A tryptophan on a strand near the target's C terminus is the bulkiest residue of this site, which also takes in helices and loops. The target was a sucrose-phosphatase C-terminal domain-containing protein from a Chloroflexota bacterium, and the binder a nanobody. Structures and binding effects alike were computed, not measured, and may be mistaken.

Target: MNMSERVNREIGELHQFFEDWFLGKLPQTKEAFARFSSHMAEDFHIIPPSGAIISREELINNLWNAHNNTDAEFKIWVENIQVYVRPSFIYATYEEWQRRDGETTVRLSTAIFQEIEGAANQLQWLHVHETWMKP

Starting nanobody: QVQLQESGGGLVQAGGSLRLSCAASGRSLRNADMGWYRQAPGKERELVATIVDPFLKLYADSVRGRFTIARDNAKNTVYLQMNSLNPEDTAVYYCNAVLYDYEAGGDLDYWGQGTQVTVSS

Folding the sequences together gives this model.
């Protein structure tokens, strides 16, 4: 599996994890949550469209507490993944689509990765930055 | 347009609790960033708690562990549960909502009128 295929798989699988987690389709256990938590670098940060800078610790705590935290329709998926391989890191851009109680939103996301032994797809997330995009 | 109505402020003894509510009207805020800010006399308005990315709750260090933000989408309302209050929490508390406007290409900010919280020693 080439790097582009591994990155596509990692982005897709993690967003499927988010969907399953928010819908309560996974048990709320450290083992199930590890699909997310073990793939985040210790110094990982995400910047959502609001511009807030969210640490790994904040994200983990919030995602843990968001288990089964949707009352109705929720779907999250990705489209138009582009992968860029560099000597010391990989980055990708993609569209993160969400359908939530009859409303659709789209974010244009940039993710930065490095290779890591023993993890699924052998990729670790270093950083994510997102902006709003018109659906 | 969106209108925000705060309630639940008042006078409370140190160590006590209050629950602030912010009811929104005009449109659903399910996908908005919603939060609480406060402003003490002579100070700049500061973030207290916010819900961004509908699932992510962020807190100022000074309130972490004591305050809890929650959203009830069915009632189009955001709450701030304030426990273990101390005099430094005395301020006017403002509700804020931020929606992205794709047509204008920018954020729309809405603010409530504020509600006074006074914590006596």
């Amino acid at each position: 599996m080439n790097m582009s295929e591994r990155v596509n798989r990692e982005i897709g699988e993690l967003h499927q994890f988010f969907e399953d987690w928010f819908l309560g389709k996974l048990p709320q256990t450290k083992e199930a949550f590890a699909r997310f938590s073990s793939h985040m670098a210790e110094d990982f940060h995400i910047i959502p469209p609001s511009g807030a800078i969210i640490s790994r610790e904040e994200l983990i705590n919030n995602l843990w507490n968001a288990h089964n935290n949707t009352d109705a329709e929720f779907k999250i998926w990705v489209e138009n993944i582009q992968v860029y391989v560099r000597p010391s890191f990989i980055y990708a851009t993609y569209e993160e689509w969400q359908r939530r109680d009859g409303e659709t939103t789209v974010r244009l996301s940039t993710a930065i990765f490095q290779e890591i032994e023993g993890a699924a797809n052998q990729l670790q997330w270093l950083h994510v930055h997102e902006t709003w995009m018109k659906p | 347009q969106v209108q925000l109505q705060e309630s639940g402020g008042g006078l409370v003894q140190a160590g006590g609790s209050l629950r602030l509510s912010c009811a929104a009207s005009g449109r659903s805020l399910r996908n908005a960033d919603m939060g609480w800010y406060r402003q003490a006399p002579g100070k700049e308005r500061e973030l207290v708690a916010t819900i961004v990315d509908p699932f992510l709750k962020l807190y100022a260090d000074s309130v972490r562990g004591r305050f809890t933000i929650a959203r009830d989408n069915a009632k189009n309302t955001v709450y701030l549960q304030m426990n273990s209050l101390n005099p430094e929490d005395t301020a006017v508390y403002y509700c804020n909502a931020v929606l992205y406007d794709y047509e204008a290409g920018g954020d729309l900010d809405y603010w409530g009128q504020g509600t006074q919280v006074t914590v006596s020693s």

Numbering runs sequentially along each chain. Mutations were always in the nanobody, and the residues they touched belong to the target. Each design was compared with its parent, the best sequence so far.

## Design 1

N31T/F55I/Y100R changed all three CDRs. N31 had hydrogen-bonded to target E103, F55 had rested against F22 and A66, and Y100 against W132. The predicted effect was strongly negative. No reliable pose emerged, so the loss could not be assigned to any one mutation.

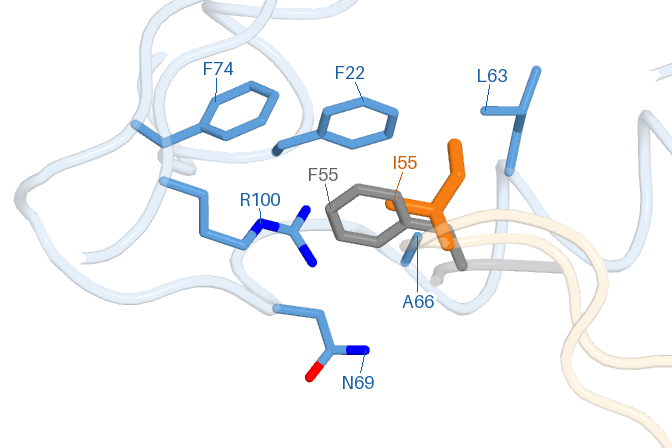
F55I near target F22, L63 and A66, with the old side chain gray, the new one orange and target residues blue. Throughout, dashed lines are the polar contacts of just the one model drawn; the text follows the consensus of the predictions, so the two can differ.

## Design 2

D33Q/L56E altered an aspartate that grazed S50 and a leucine lying against I54 and N62. The pair was predicted to destabilize the complex severely, leaving the pose uncertain. A charge beside the target's hydrophobic I54 may have been costly.

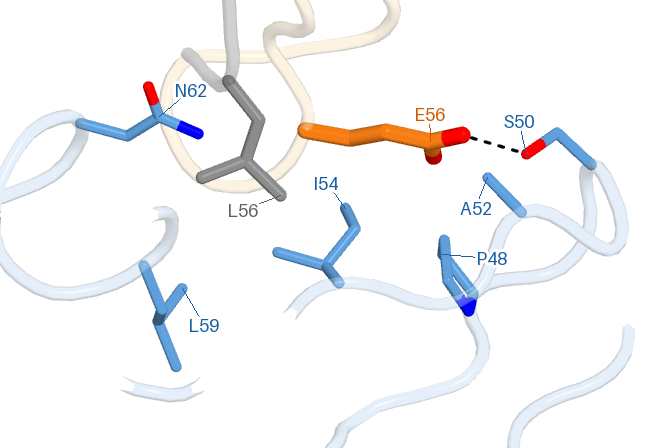
L56E near target I54, L59 and N62.

## Design 3

D53N/F55Y/Y100K changed the rings at F22 and W132, along with D53, which had formed a salt bridge with R107 while lying near the like-charged E130. Predicted binding was far weaker. Without a dependable pose, the contacts offered no explanation.

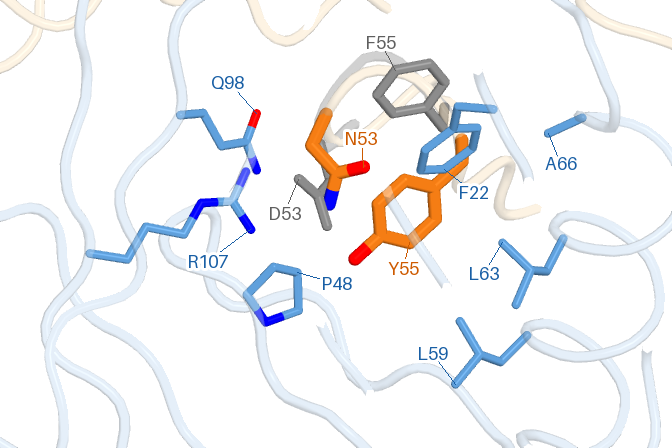
F55Y and D53N near target F22, L63 and R107.

## Design 4

In D33K/L58I/Y102D, D33 had skimmed S50, L58 had leaned on I54, and Y102 had covered the target's tail, M133, K134 and P135. The predicted effect was again very negative, and the placement unreliable. Aspartate probably could not replace the ring's broad surface.

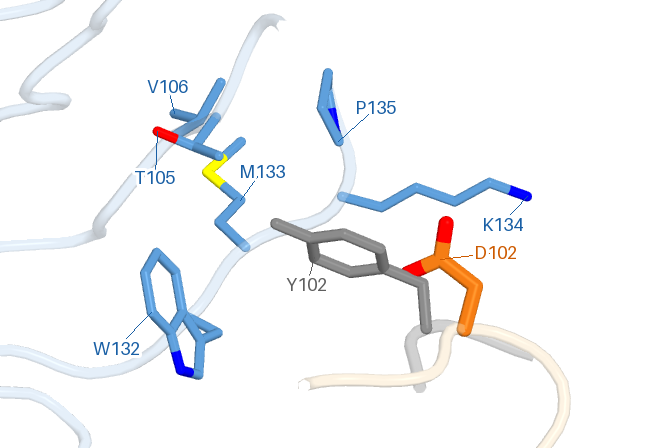
Y102D near target M133, K134 and P135, with the variant laid onto the parent's pose.

## Design 5

R30S/L56I replaced an arginine salt-bridged to D101 and the leucine against I54 and N62. It was predicted to strengthen binding greatly and became the parent. S30 hydrogen-bonded to D101, I56 kept the leucine's partners, and nanobody N31 gained a hydrogen bond to R100. The smaller serine may have let CDR1 settle closer, though neither mutation was tested alone.

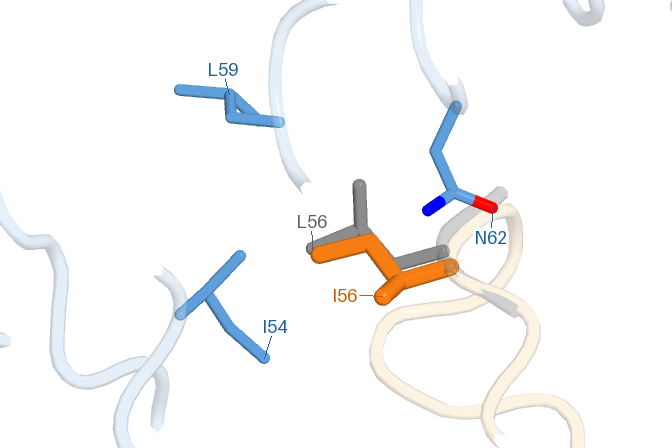
L56I near target I54, L59 and N62.

## Design 6

S30D/D53S/L58F changed the serine bonded to D101, an aspartate now resting on P48, and the leucine on I54. Together they were predicted to destabilize the complex badly. The pose was unresolved, but repulsion between the new D30 and target D101 was a plausible contributor.

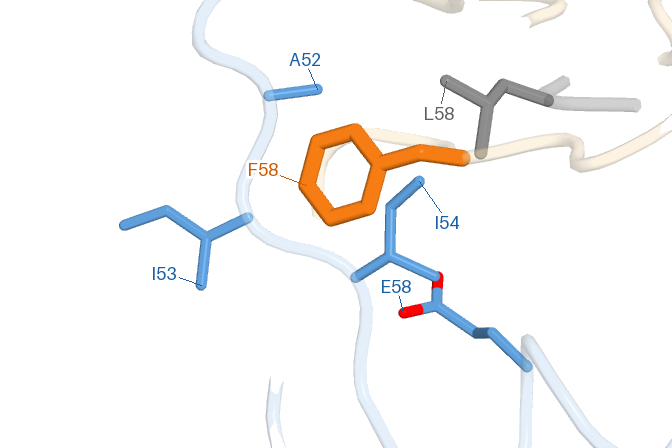
L58F near target A52, I54 and E58.

## Design 7

I56L/Y102R restored leucine at the contact with I54 and N62 and replaced the tyrosine on the tail. Binding was predicted to weaken sharply, with no trustworthy pose. Arginine may have been unwelcome beside target K134, though the reversion could also have mattered.

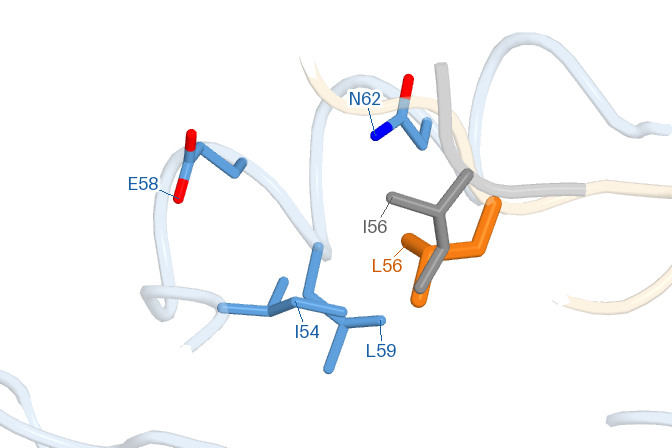
I56L near target I54, L59 and N62.

## Design 8

F55Y/Y100R acted on F55, seated among F22, L59, N62, L63 and A66, and on Y100, which lay against W132. The predicted effect was negative. Y55 no longer packed against L59 or A66, the new arginine still reached W132, and nanobody E103 lost its salt bridge to K134. The largely hydrophobic pocket may have accommodated a hydroxyl poorly.

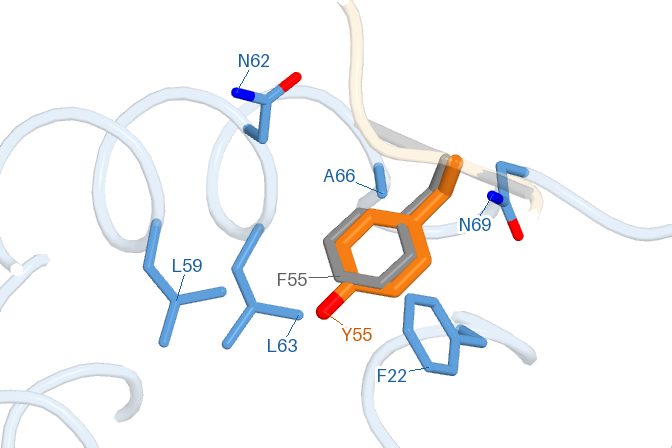
F55Y near target F22, L59, L63 and A66.

## Design 9

Before S30H/N31H/D53T, S30 had bonded to D101, N31 to target R100 and E103, and D53 had touched P48. Predicted binding was essentially unchanged, and the parent stayed. H30 made only glancing contact, H31 kept the bond to E103, and T53 met W132 and made a backbone hydrogen bond with R107. Gains and losses apparently balanced.

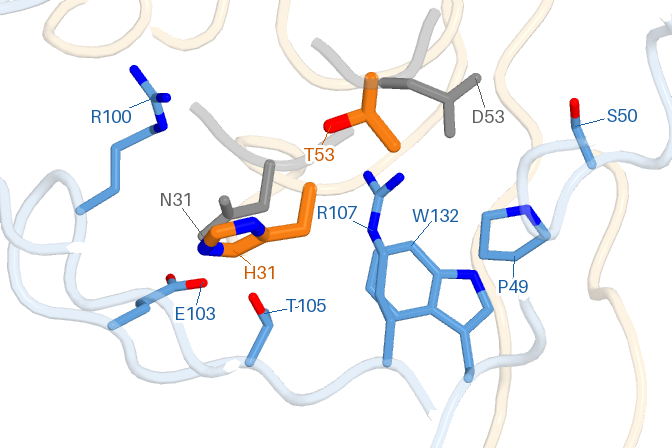
N31H and D53T near target E103, T105, R107 and W132.

## Design 10

F55W/I56N changed the ring in the F22 pocket and its neighbor on I54 and N62. It was predicted to destabilize the complex greatly. The nanobody shifted: W55 reached Q98, N56 moved to P48, and N31 lost its bonds to target R100 and E103. A larger ring and a polar neighbor probably did not fit the original seat.

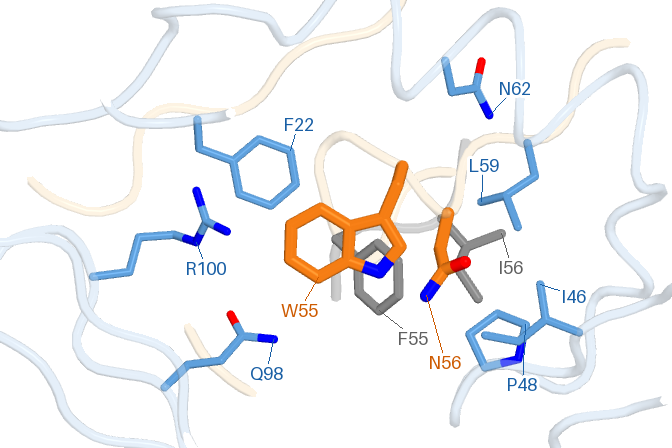
F55W and I56N near target F22, P48 and Q98, with the old binder laid onto the new pose.

## Design 11

V52L/P54G/K57P replaced a valine on S50, a proline on R100, and a lysine making a backbone hydrogen bond with N62. The predicted effect was neutral, so the parent was retained. L52 and G54 only brushed the target, while P57 lay against N62 without the bond. These positions seemed fairly forgiving.

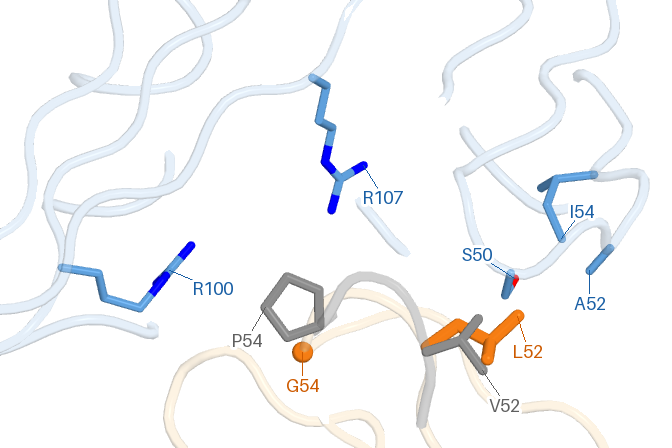
V52L and P54G near target S50, A52 and R100.

## Design 12

F55D/I56F returned to the residues in the F22 pocket and against I54. A large loss of binding was predicted. D55 formed a salt bridge with R100 but gave up the pocket contacts, while F56 touched I54, L59 and N62. The ion pair apparently could not repay the lost hydrophobic burial.

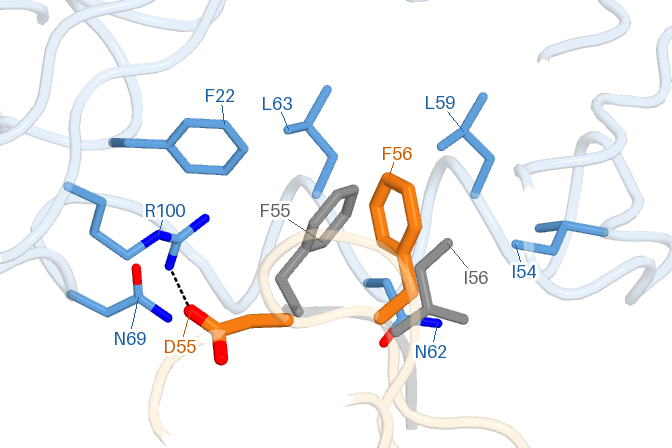
F55D and I56F near target F22, I54 and R100.

## Design 13

N31A/I56L/K57N altered the asparagine bonded to target R100 and E103, the isoleucine on I54 and N62, and the lysine bonded to N62. The predicted effect was heavily negative. N57 kept the backbone bond, but A31 made no hydrogen bonds, and L56 reached L59 while F55 lost L59 and N62. Both a weaker CDR1 anchor and a disturbed ring may have contributed.

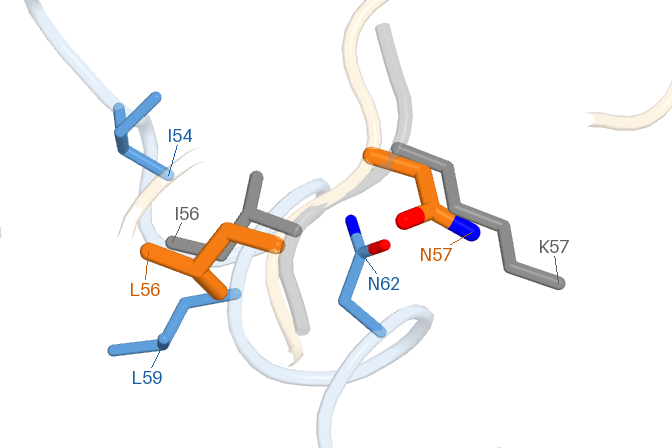
I56L and K57N near target I54, L59 and N62.

## Design 14

V52I/P54D changed the valine on S50 and the proline on R100. This pair was predicted to stabilize the complex and was carried forward. I52 made only light contacts, whereas D54 formed a salt bridge with R100, the likelier source of the gain.

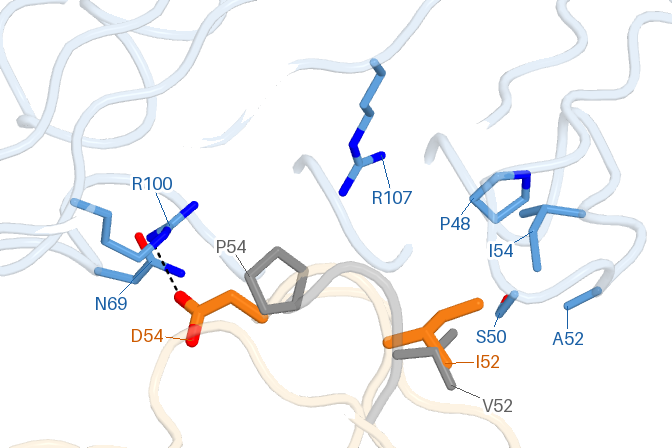
V52I and P54D near target S50, A52 and R100.

## Design 15

D53T/Y102R replaced D53, salt-bridged to R107 in this parent, and the tyrosine on the tail. It was predicted to weaken binding substantially. T53 rested on P48, R102 scarcely reached K134 and P135, and nanobody E103 lost its bridge to K134. Since T53 had been tolerated in design 9, losing the tyrosine was the stronger suspect.

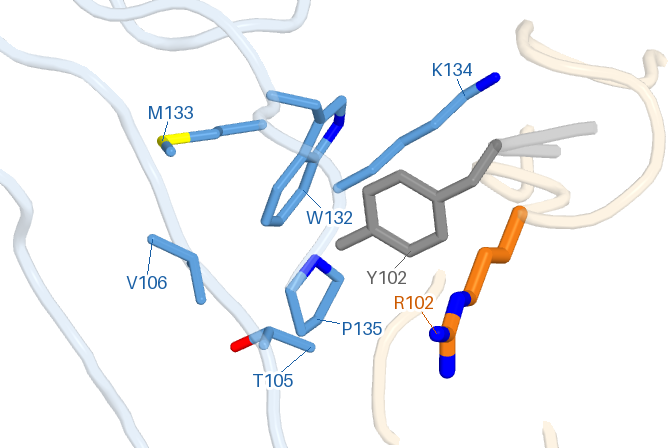
Y102R near target M133, K134 and P135.

## Design 16

D54F/E103D/A104L changed the aspartate paired with R100, the glutamate paired with K134, and an alanine without steady contact. The predicted effect was positive, and the mutations were kept. F54 packed against F22, F74 and R100, D103 only grazed K134, and L104 found no lasting partner. Nanobody S30 traded its hydrogen bond with D101 for a backbone bond with R100. Aromatic packing probably outweighed the lost salt bridges, including one from nanobody R27 to target E103.

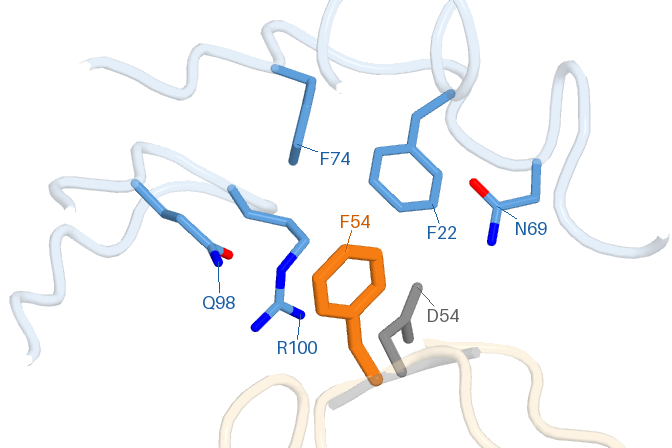
D54F near target F22, F74 and R100.

## The final nanobody

Design 16 was the best overall, carrying R30S/V52I/P54F/L56I/E103D/A104L, and was predicted to bind far more strongly than the start.

Final sequence: QVQLQESGGGLVQAGGSLRLSCAASGRSLSNADMGWYRQAPGKERELVATIIDFFIKLYADSVRGRFTIARDNAKNTVYLQMNSLNPEDTAVYYCNAVLYDYDLGGDLDYWGQGTQVTVSS

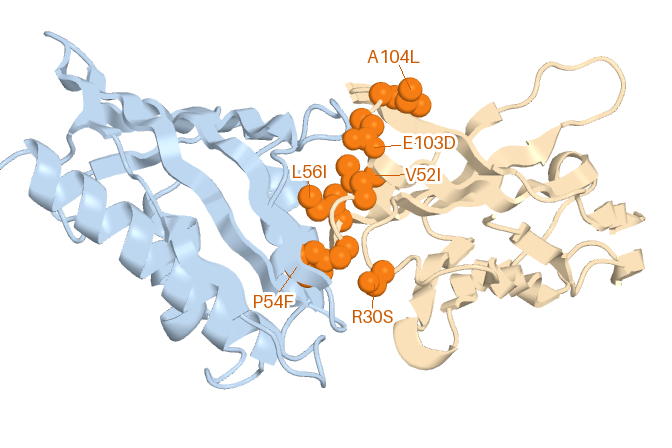
The final complex, target pale blue and nanobody pale orange, with side chains that differ from the start as orange spheres.

The predictions favored a hydrophobic CDR2: F55 in the pocket of target F22, L59, L63 and A66, F54 against F22, F74 and R100, and I56 and L58 on target I54. In CDR3 they favored tyrosines at 100 and 102, covering W132 and the tail. CDR1 did best with serine at 30, beside D101, and a hydrogen-bonding side chain at 31, facing target R100 and E103. Positions 52, 53 and 57 allowed some variation.

Because mutations always came in groups, individual preferences remained inferences. The predictions argued against replacing F55, putting polar residues at 56, exchanging either tyrosine for a charged residue, or giving up aromatic packing for a salt bridge.